Researcher: The target is [ribosomal protein bS18]-alanine N-acetyltransferase from Halomonas.

Target sequence: MITELRDNDVSALEALEACALSGVSTALLREALEADTACVMGNWQENQLIGYALLARLPYDAELQAIGVRPEQRGQGVGDRLLKAVLAVAARWQSERVLLEVRESNAAAIRLYQGAGFQQDGFRRNYYPAADGGAGQESALLMSRSV

Starting minibinder sequence: MSEREREYVARMRALHRELEEFLRQATSLDPELSPEERALLKEFVRAIIDYLRAQSGAQPVPAIEKEVLRMSRNFGERVSDEEILEIVREFLAE

In silico complex, binder last:
Amino acid sequence: MITELRDNDVSALEALEACALSGVSTALLREALEADTACVMGNWQENQLIGYALLARLPYDAELQAIGVRPEQRGQGVGDRLLKAVLAVAARWQSERVLLEVRESNAAAIRLYQGAGFQQDGFRRNYYPAADGGAGQESALLMSRSV
Amino acid sequence: MSEREREYVARMRALHRELEEFLRQATSLDPELSPEERALLKEFVRAIIDYLRAQSGAQPVPAIEKEVLRMSRNFGERVSDEEILEIVREFLAE
């Protein structure tokens, strides 16, 4: 069941992110639950939060800032359902596009986004800390989809 | 959204789409922006800063920098974060 998360869901959301490791901070998640310019969609299974997506409202676009799924629930369509939910939110906001950024090495997320109609339209050099924990950095792919 | 806010948003949007088109039409893989491209980027960054100030008034420099970077994505490989931040710092130092 997909619902919009609210302030009283903060503990469940933080617990989910601790295992999903989507790359966003606890502070960002708390801020998003309180902001009228953000929407956090959650997927619940048997009273457990198994996935979430954070969509931020921009003046004429929207940004998917995070999508996280419990490791044991990956590969079961949770990401697809969450993407559909946030695309519906962007449509209600009358956003022109949904934008996102993703590590270039994150093949699973890139496949998920491509399957939902996102296309790469750029990248940011040295945007992320290196995935292997080394001293270097990793580029971000910039992807978007018309709403 | 107020009529004033719509005017700021329309200005930002127009510059954003114009810059995207200008950079897309460029045939060079040259990492440096032309003077015309840089001037348009400066206009766009200024429009974002004006919008942010109209929304929230005074903000700390790091918060302005973060929001400008977030709103100025999707120019592909032609525009780096550091180029954008230099422009922001120039405007805020004035």

Modeller: Every structure and every change in binding described here is predicted rather than measured.

Researcher: What happens with R13K, in the binder's first helix?

Modeller: The predicted effect is neutral, so the starting design remains the template, the design each variant is built on and compared with. Binder R13 rests against the target's Y60 and E96 and forms a salt bridge with E96. Lysine also offers a long aliphatic stem and a positive tip, and it keeps these contacts.

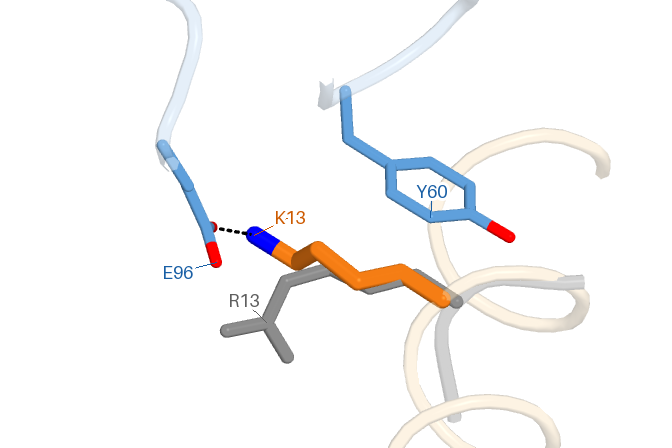
R13K beside target Y60 and E96, with the old side chain in gray, the new one in orange and target residues in blue. Only one of the repeated predictions is pictured each time, with dashes for its possible hydrogen bonds; the discussion ignores those that don't recur across predictions.

Researcher: What about R17L, Y51H and L69R together, in helices 1, 2 and 3?

Modeller: The predicted effect is strongly negative, and the template stays. Binder R17 lies against target Y60 and pairs with the acidic D61 and E96, despite the like charge of target R97 nearby. Binder Y51 sits against target P59, while L69 has no stable contact. The variant cannot be placed reliably on the target. Leucine cannot form salt bridges, and histidine offers the proline a smaller, more polar ring, but no single mutation can be blamed.

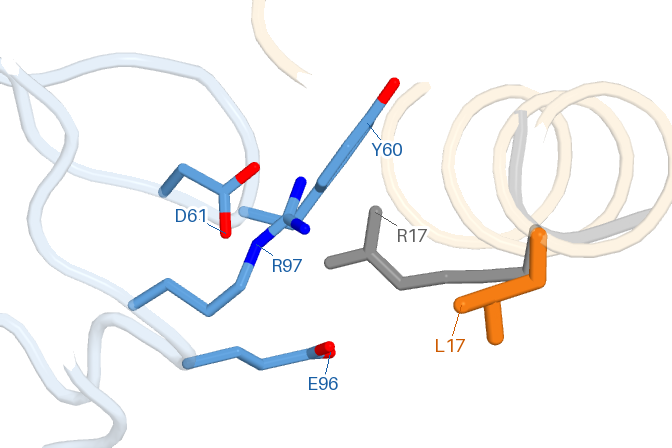
R17L with target Y60, D61, E96 and R97, the variant overlaid on the template's pose.

Researcher: And R13M with R70Y in helix 3 and G76M in the following loop?

Modeller: These have a large negative predicted effect and are dropped. In the template, R13 pairs with target E96, R70 pairs with E63 on a target strand, and G76 only grazes target F123. The variant has no dependable binding pose. Removing positive partners from both glutamates is a plausible cause, though replacing a flexible loop glycine could also matter.

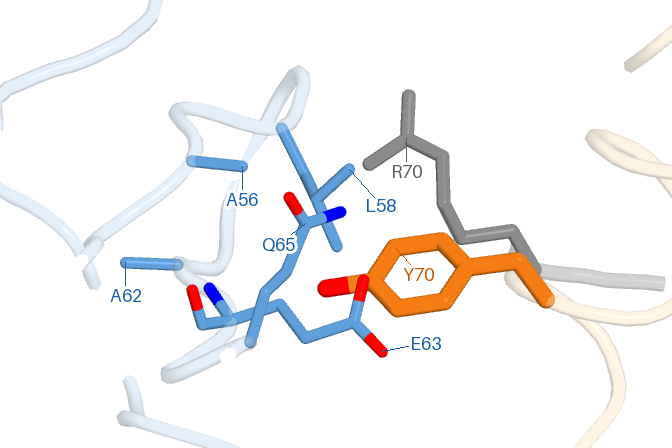
R70Y with target A56, L58, A62, E63 and Q65, the variant overlaid on the template's pose.

Researcher: What does R13V do alone?

Modeller: Its predicted effect is strongly negative, so arginine stays. The binder no longer settles into a clear position. Valine is short, uncharged and branched near the backbone, which helices tend to disfavor. Since lysine is tolerated, I infer that this position needs length and positive charge to lie along target Y60 and reach E96.

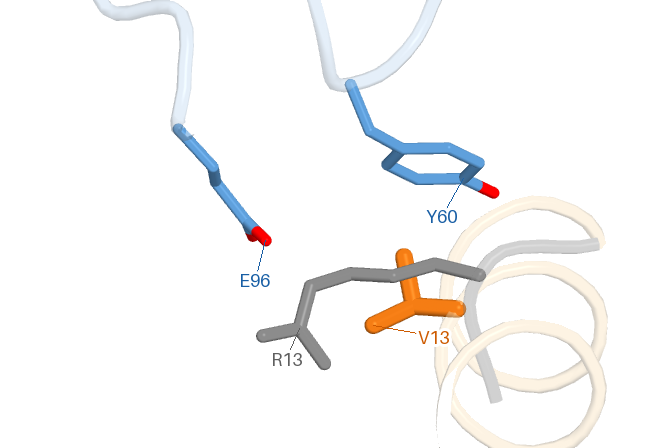
R13V beside target Y60 and E96.

Researcher: Suppose R13M comes with F44I and Y51L, both in helix 2.

Modeller: The template is kept, because the predicted effect is strongly negative. No trustworthy pose emerges, so only the old contacts offer clues. Methionine has length but lacks the charge for target E96. The other mutations remove aromatic rings near the same target loop, where binder F44 brushes Y60 and binder Y51 leans on P59. Any of these losses could contribute.

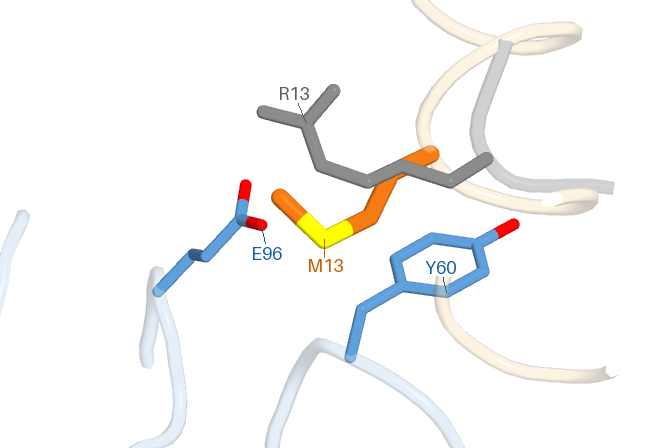
R13M with target Y60 and E96, the variant overlaid on the template's pose.

Researcher: How does E20Y fare, further along helix 1?

Modeller: It has a large negative predicted effect and is not retained. Binder E20 forms a salt bridge with R97 on a target strand, and with tyrosine there the binder's placement becomes uncertain. A bulky neutral ring probably makes a poor substitute for a carboxylate facing that arginine.

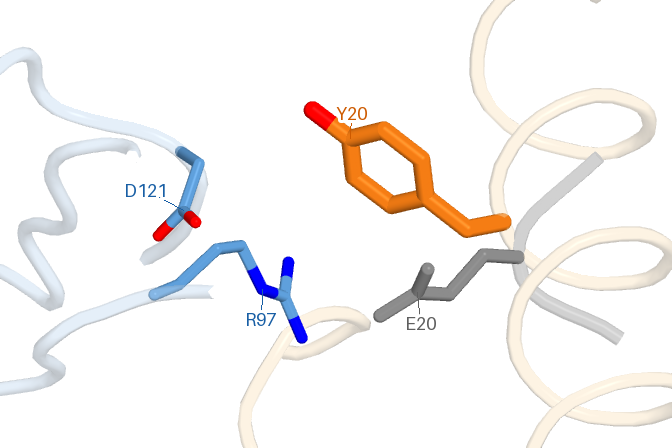
E20Y near target R97 and D121.

Researcher: What about V79M, in the loop before helix 4?

Modeller: The predicted effect is neutral, and V79 stays. Neither valine nor methionine makes lasting contact with the target, so the longer hydrophobic side chain appears to add nothing to the interface.

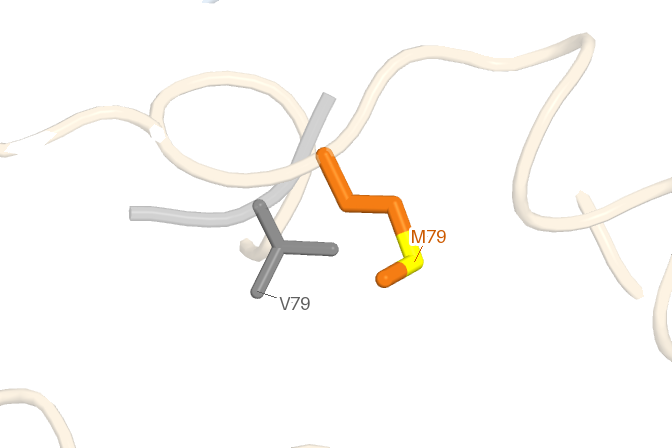
V79M, with no target residue close enough to be drawn.

Researcher: And E20D?

Modeller: Here the predicted effect is negative, though less so than with tyrosine, and E20 stays. Aspartate still forms the salt bridge with target R97, so the contacts alone do not explain the loss. Being one methylene shorter, it may meet the arginine with poorer geometry.

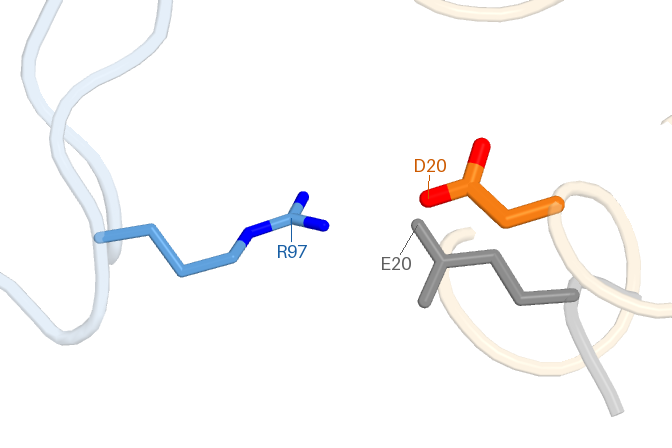
E20D beside target R97.

Researcher: What does N74H do, in helix 3?

Modeller: The predicted effect is positive, and this variant becomes the template. Asparagine touches only target L99. Histidine keeps that contact, also fits against target D121, L142 and M143, and hydrogen bonds to D121. A flat ring with polar nitrogens seems well suited to these strands, which mix hydrophobic and charged groups. Binder E77 loses its packing against target F123, but the balance is still favorable.

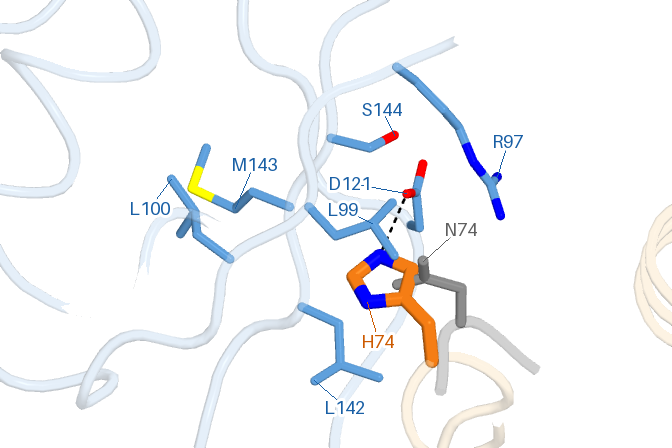
N74H among target R97, L99, L100, D121, L142, M143 and S144.

Researcher: On that template, what about E67F in helix 3 with the loop mutations T27P and E77D?

Modeller: Together they have a positive predicted effect, and all three join H74 in the template. E67 has no stable target contact, whereas F67 lies against target P59, a common pairing of an aromatic ring with proline. Binder M71 also gains contact with target L58 and Y60, while H74 stops packing against target D121.

In the previous template, E77 already makes a backbone-to-backbone hydrogen bond with target F123 and engages R125 through packing, a salt bridge and a hydrogen bond to its backbone. D77 keeps all that and adds packing against target R124. Position 27 has no persistent contact either way. Fuller coverage of the target's P59 loop is an appealing explanation, but the mutations' shares cannot be separated.

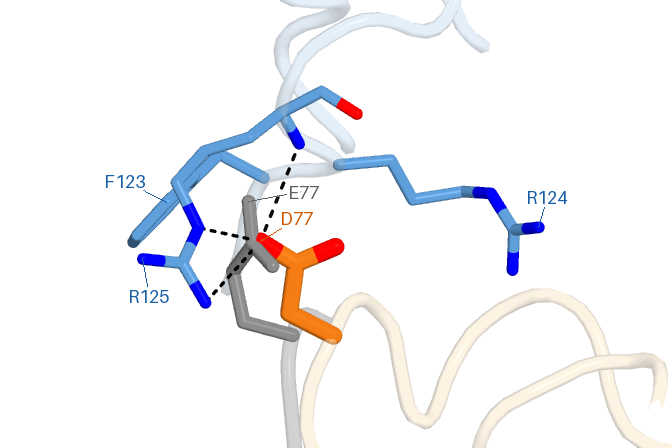
E77D beside target F123, R124 and R125.

Researcher: How does R13K behave in this setting?

Modeller: Its predicted effect is again neutral, and the template keeps R13. Lysine reproduces the packing against target Y60 and E96 and the salt bridge to E96, suggesting that either long, positive side chain will serve.

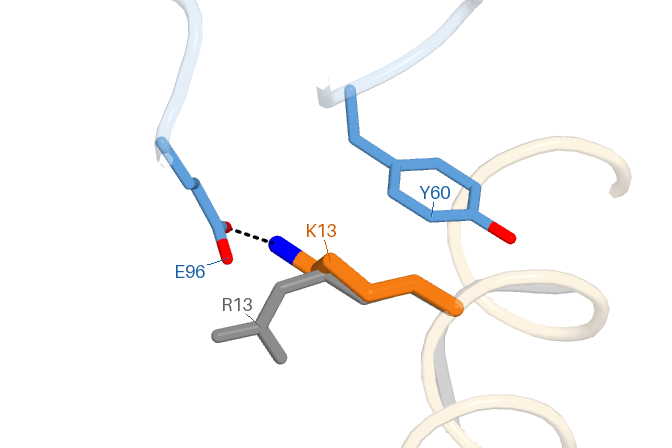
R13K beside target Y60 and E96.

Researcher: And if R13K is combined with M1E and R70Q?

Modeller: Predicted binding is essentially unchanged, so none is adopted. Position 1, at the binder's terminus, makes no lasting contact before or after, and K13 behaves as it does alone. Binder R70 now lies against target L58 as well as pairing with E63. Glutamine keeps the packing and replaces the salt bridge with a hydrogen bond, so a neutral donor appears sufficient here.

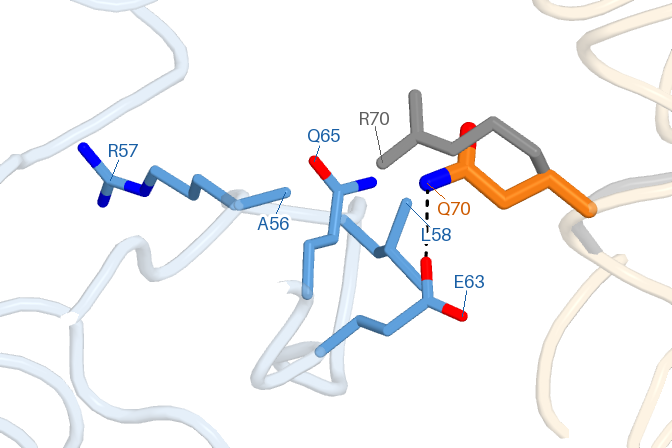
R70Q with target A56, R57, L58, E63 and Q65.

Researcher: What comes of S28P in a loop, F44H in helix 2 and F91V in helix 4?

Modeller: The predicted effect is negative, leaving the template as it is. Positions 28 and 91 have no stable target contact in either form, and H44 skims target Y60 just as F44 does. Elsewhere, binder F67 loses its contact with target P59, although binder R73 gains a hydrogen bond to target Y127. Replacing two phenylalanines and adding a proline may disturb how the binder's helices sit, but contacts at the mutated positions do not explain the result.

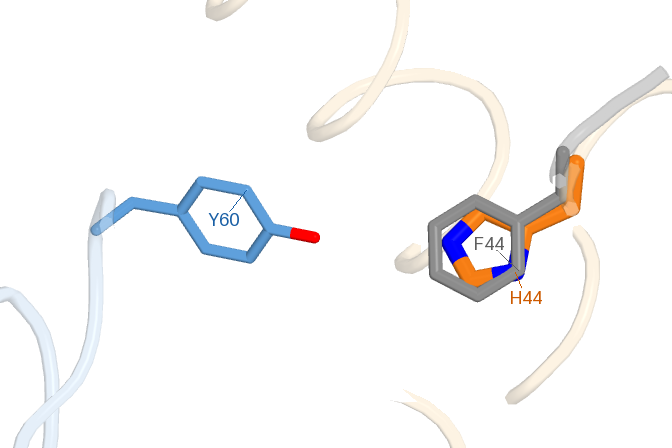
F44H near target Y60.

Researcher: What about R70Q with the loop mutations P31K and S80T?

Modeller: This variant is neutral in its predicted effect and is not carried forward. Q70 again preserves the contact with target L58 and trades the E63 salt bridge for a hydrogen bond. Neither loop position engages the target consistently, before or after. That supports the idea that position 70 can do without a charge.

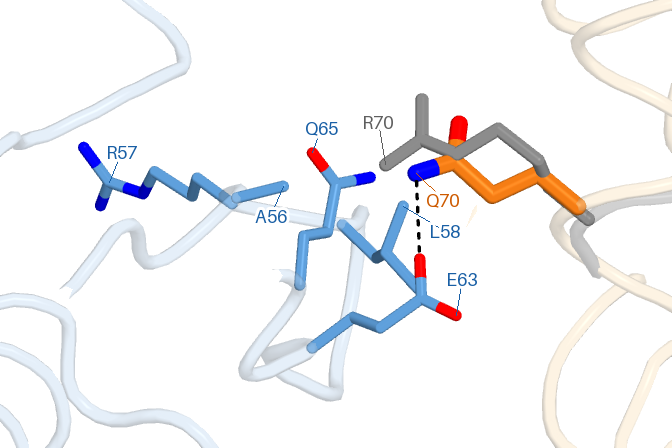
R70Q with target A56, R57, L58, E63 and Q65.

Researcher: And E20Q, R73Q and D77E together?

Modeller: Their predicted effect is negative, so the template stands. Binder Q20 hydrogen bonds to target R97 where E20 forms a salt bridge. In helix 3, R73 pairs with target E63 and E101 and rests against E101, while Q73 manages only a hydrogen bond to E63. E77 keeps the backbone bond to target F123 and the packing and salt bridge with R125, but loses the R124 packing and the bond to R125's backbone. Binder H74 regains packing against target D121. The lost charge pairs are a likely cause, though no mutation is isolated.

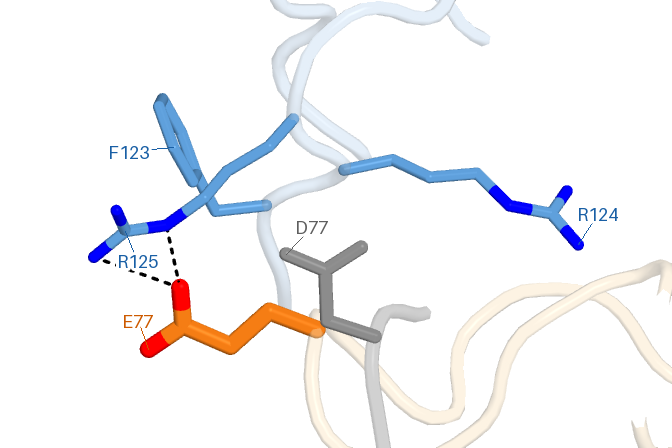
D77E beside target F123, R124 and R125.

Researcher: What does P31K do by itself?

Modeller: The predicted effect is neutral, and P31 stays. Neither proline nor lysine holds a contact with the target. The neighboring binder residue D30 gains a salt bridge with target R125, which shows that an extra charge pair need not improve predicted binding.

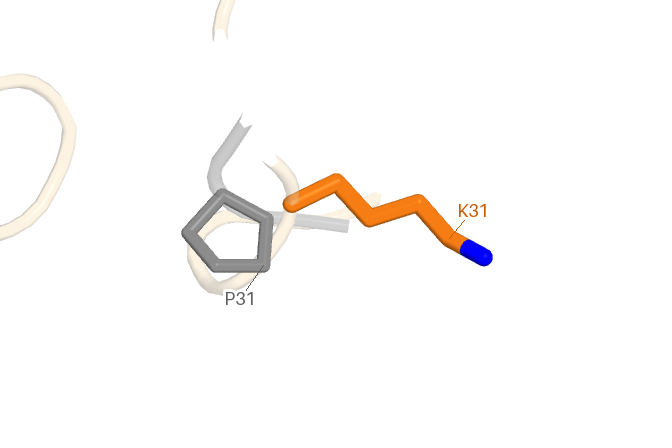
P31K, with no target residue close enough to be drawn.

Researcher: Which design comes out best overall?

Modeller: The one carrying T27P, E67F, N74H and E77D. Its predicted binding is far better than the starting design's, and its interface is modelled with confidence.

Final sequence: MSEREREYVARMRALHRELEEFLRQAPSLDPELSPEERALLKEFVRAIIDYLRAQSGAQPVPAIEKFVLRMSRHFGDRVSDEEILEIVREFLAE

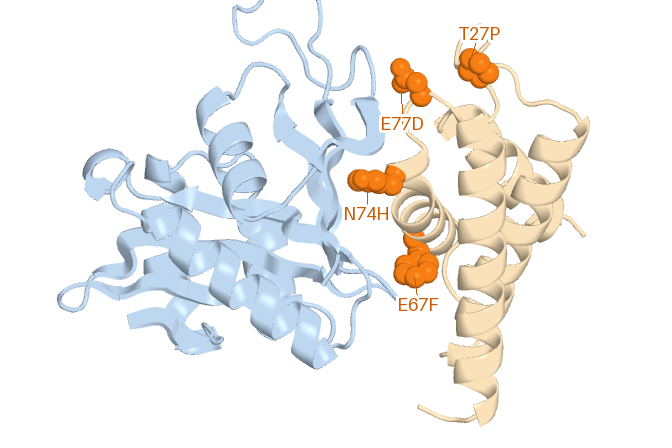
The whole final complex, with the target in pale blue, the binder in pale orange and side chains that differ from the start as orange spheres.

Researcher: So what does this target want from a binder?

Modeller: The predictions favor hydrophobic and aromatic cover for the target's L58, P59 and Y60 loop, supplied by binder V9, M12, Y51, F67 and M71, with H16 hydrogen bonding to Y60. Around that patch they favor complementary charges with enough reach: arginine or lysine at binder position 13 and arginine at 17 for target E96, glutamate at 20 for target R97, and arginine at 73 for target E63 and E101. Position 70 accepts arginine or glutamine.

Histidine at binder position 74, against the target strands bearing L99, D121 and L142, is the one gain traced to a single mutation. Beyond it, binder D77 and D81 supply acidic partners for target R125 and R124. Support for R17, Y51, F67, R73 and D77 comes from contacts and combined mutations, while V9, M12, H16, M71 and D81 rest on contacts alone.

The predictions argue against a short, uncharged residue at 13 and against shortening E20 or making it aromatic. More tentatively, they discourage removing the charges at 17 and 73 or replacing the binder's F44, Y51 and F91, even where those rings have little or no contact with the target.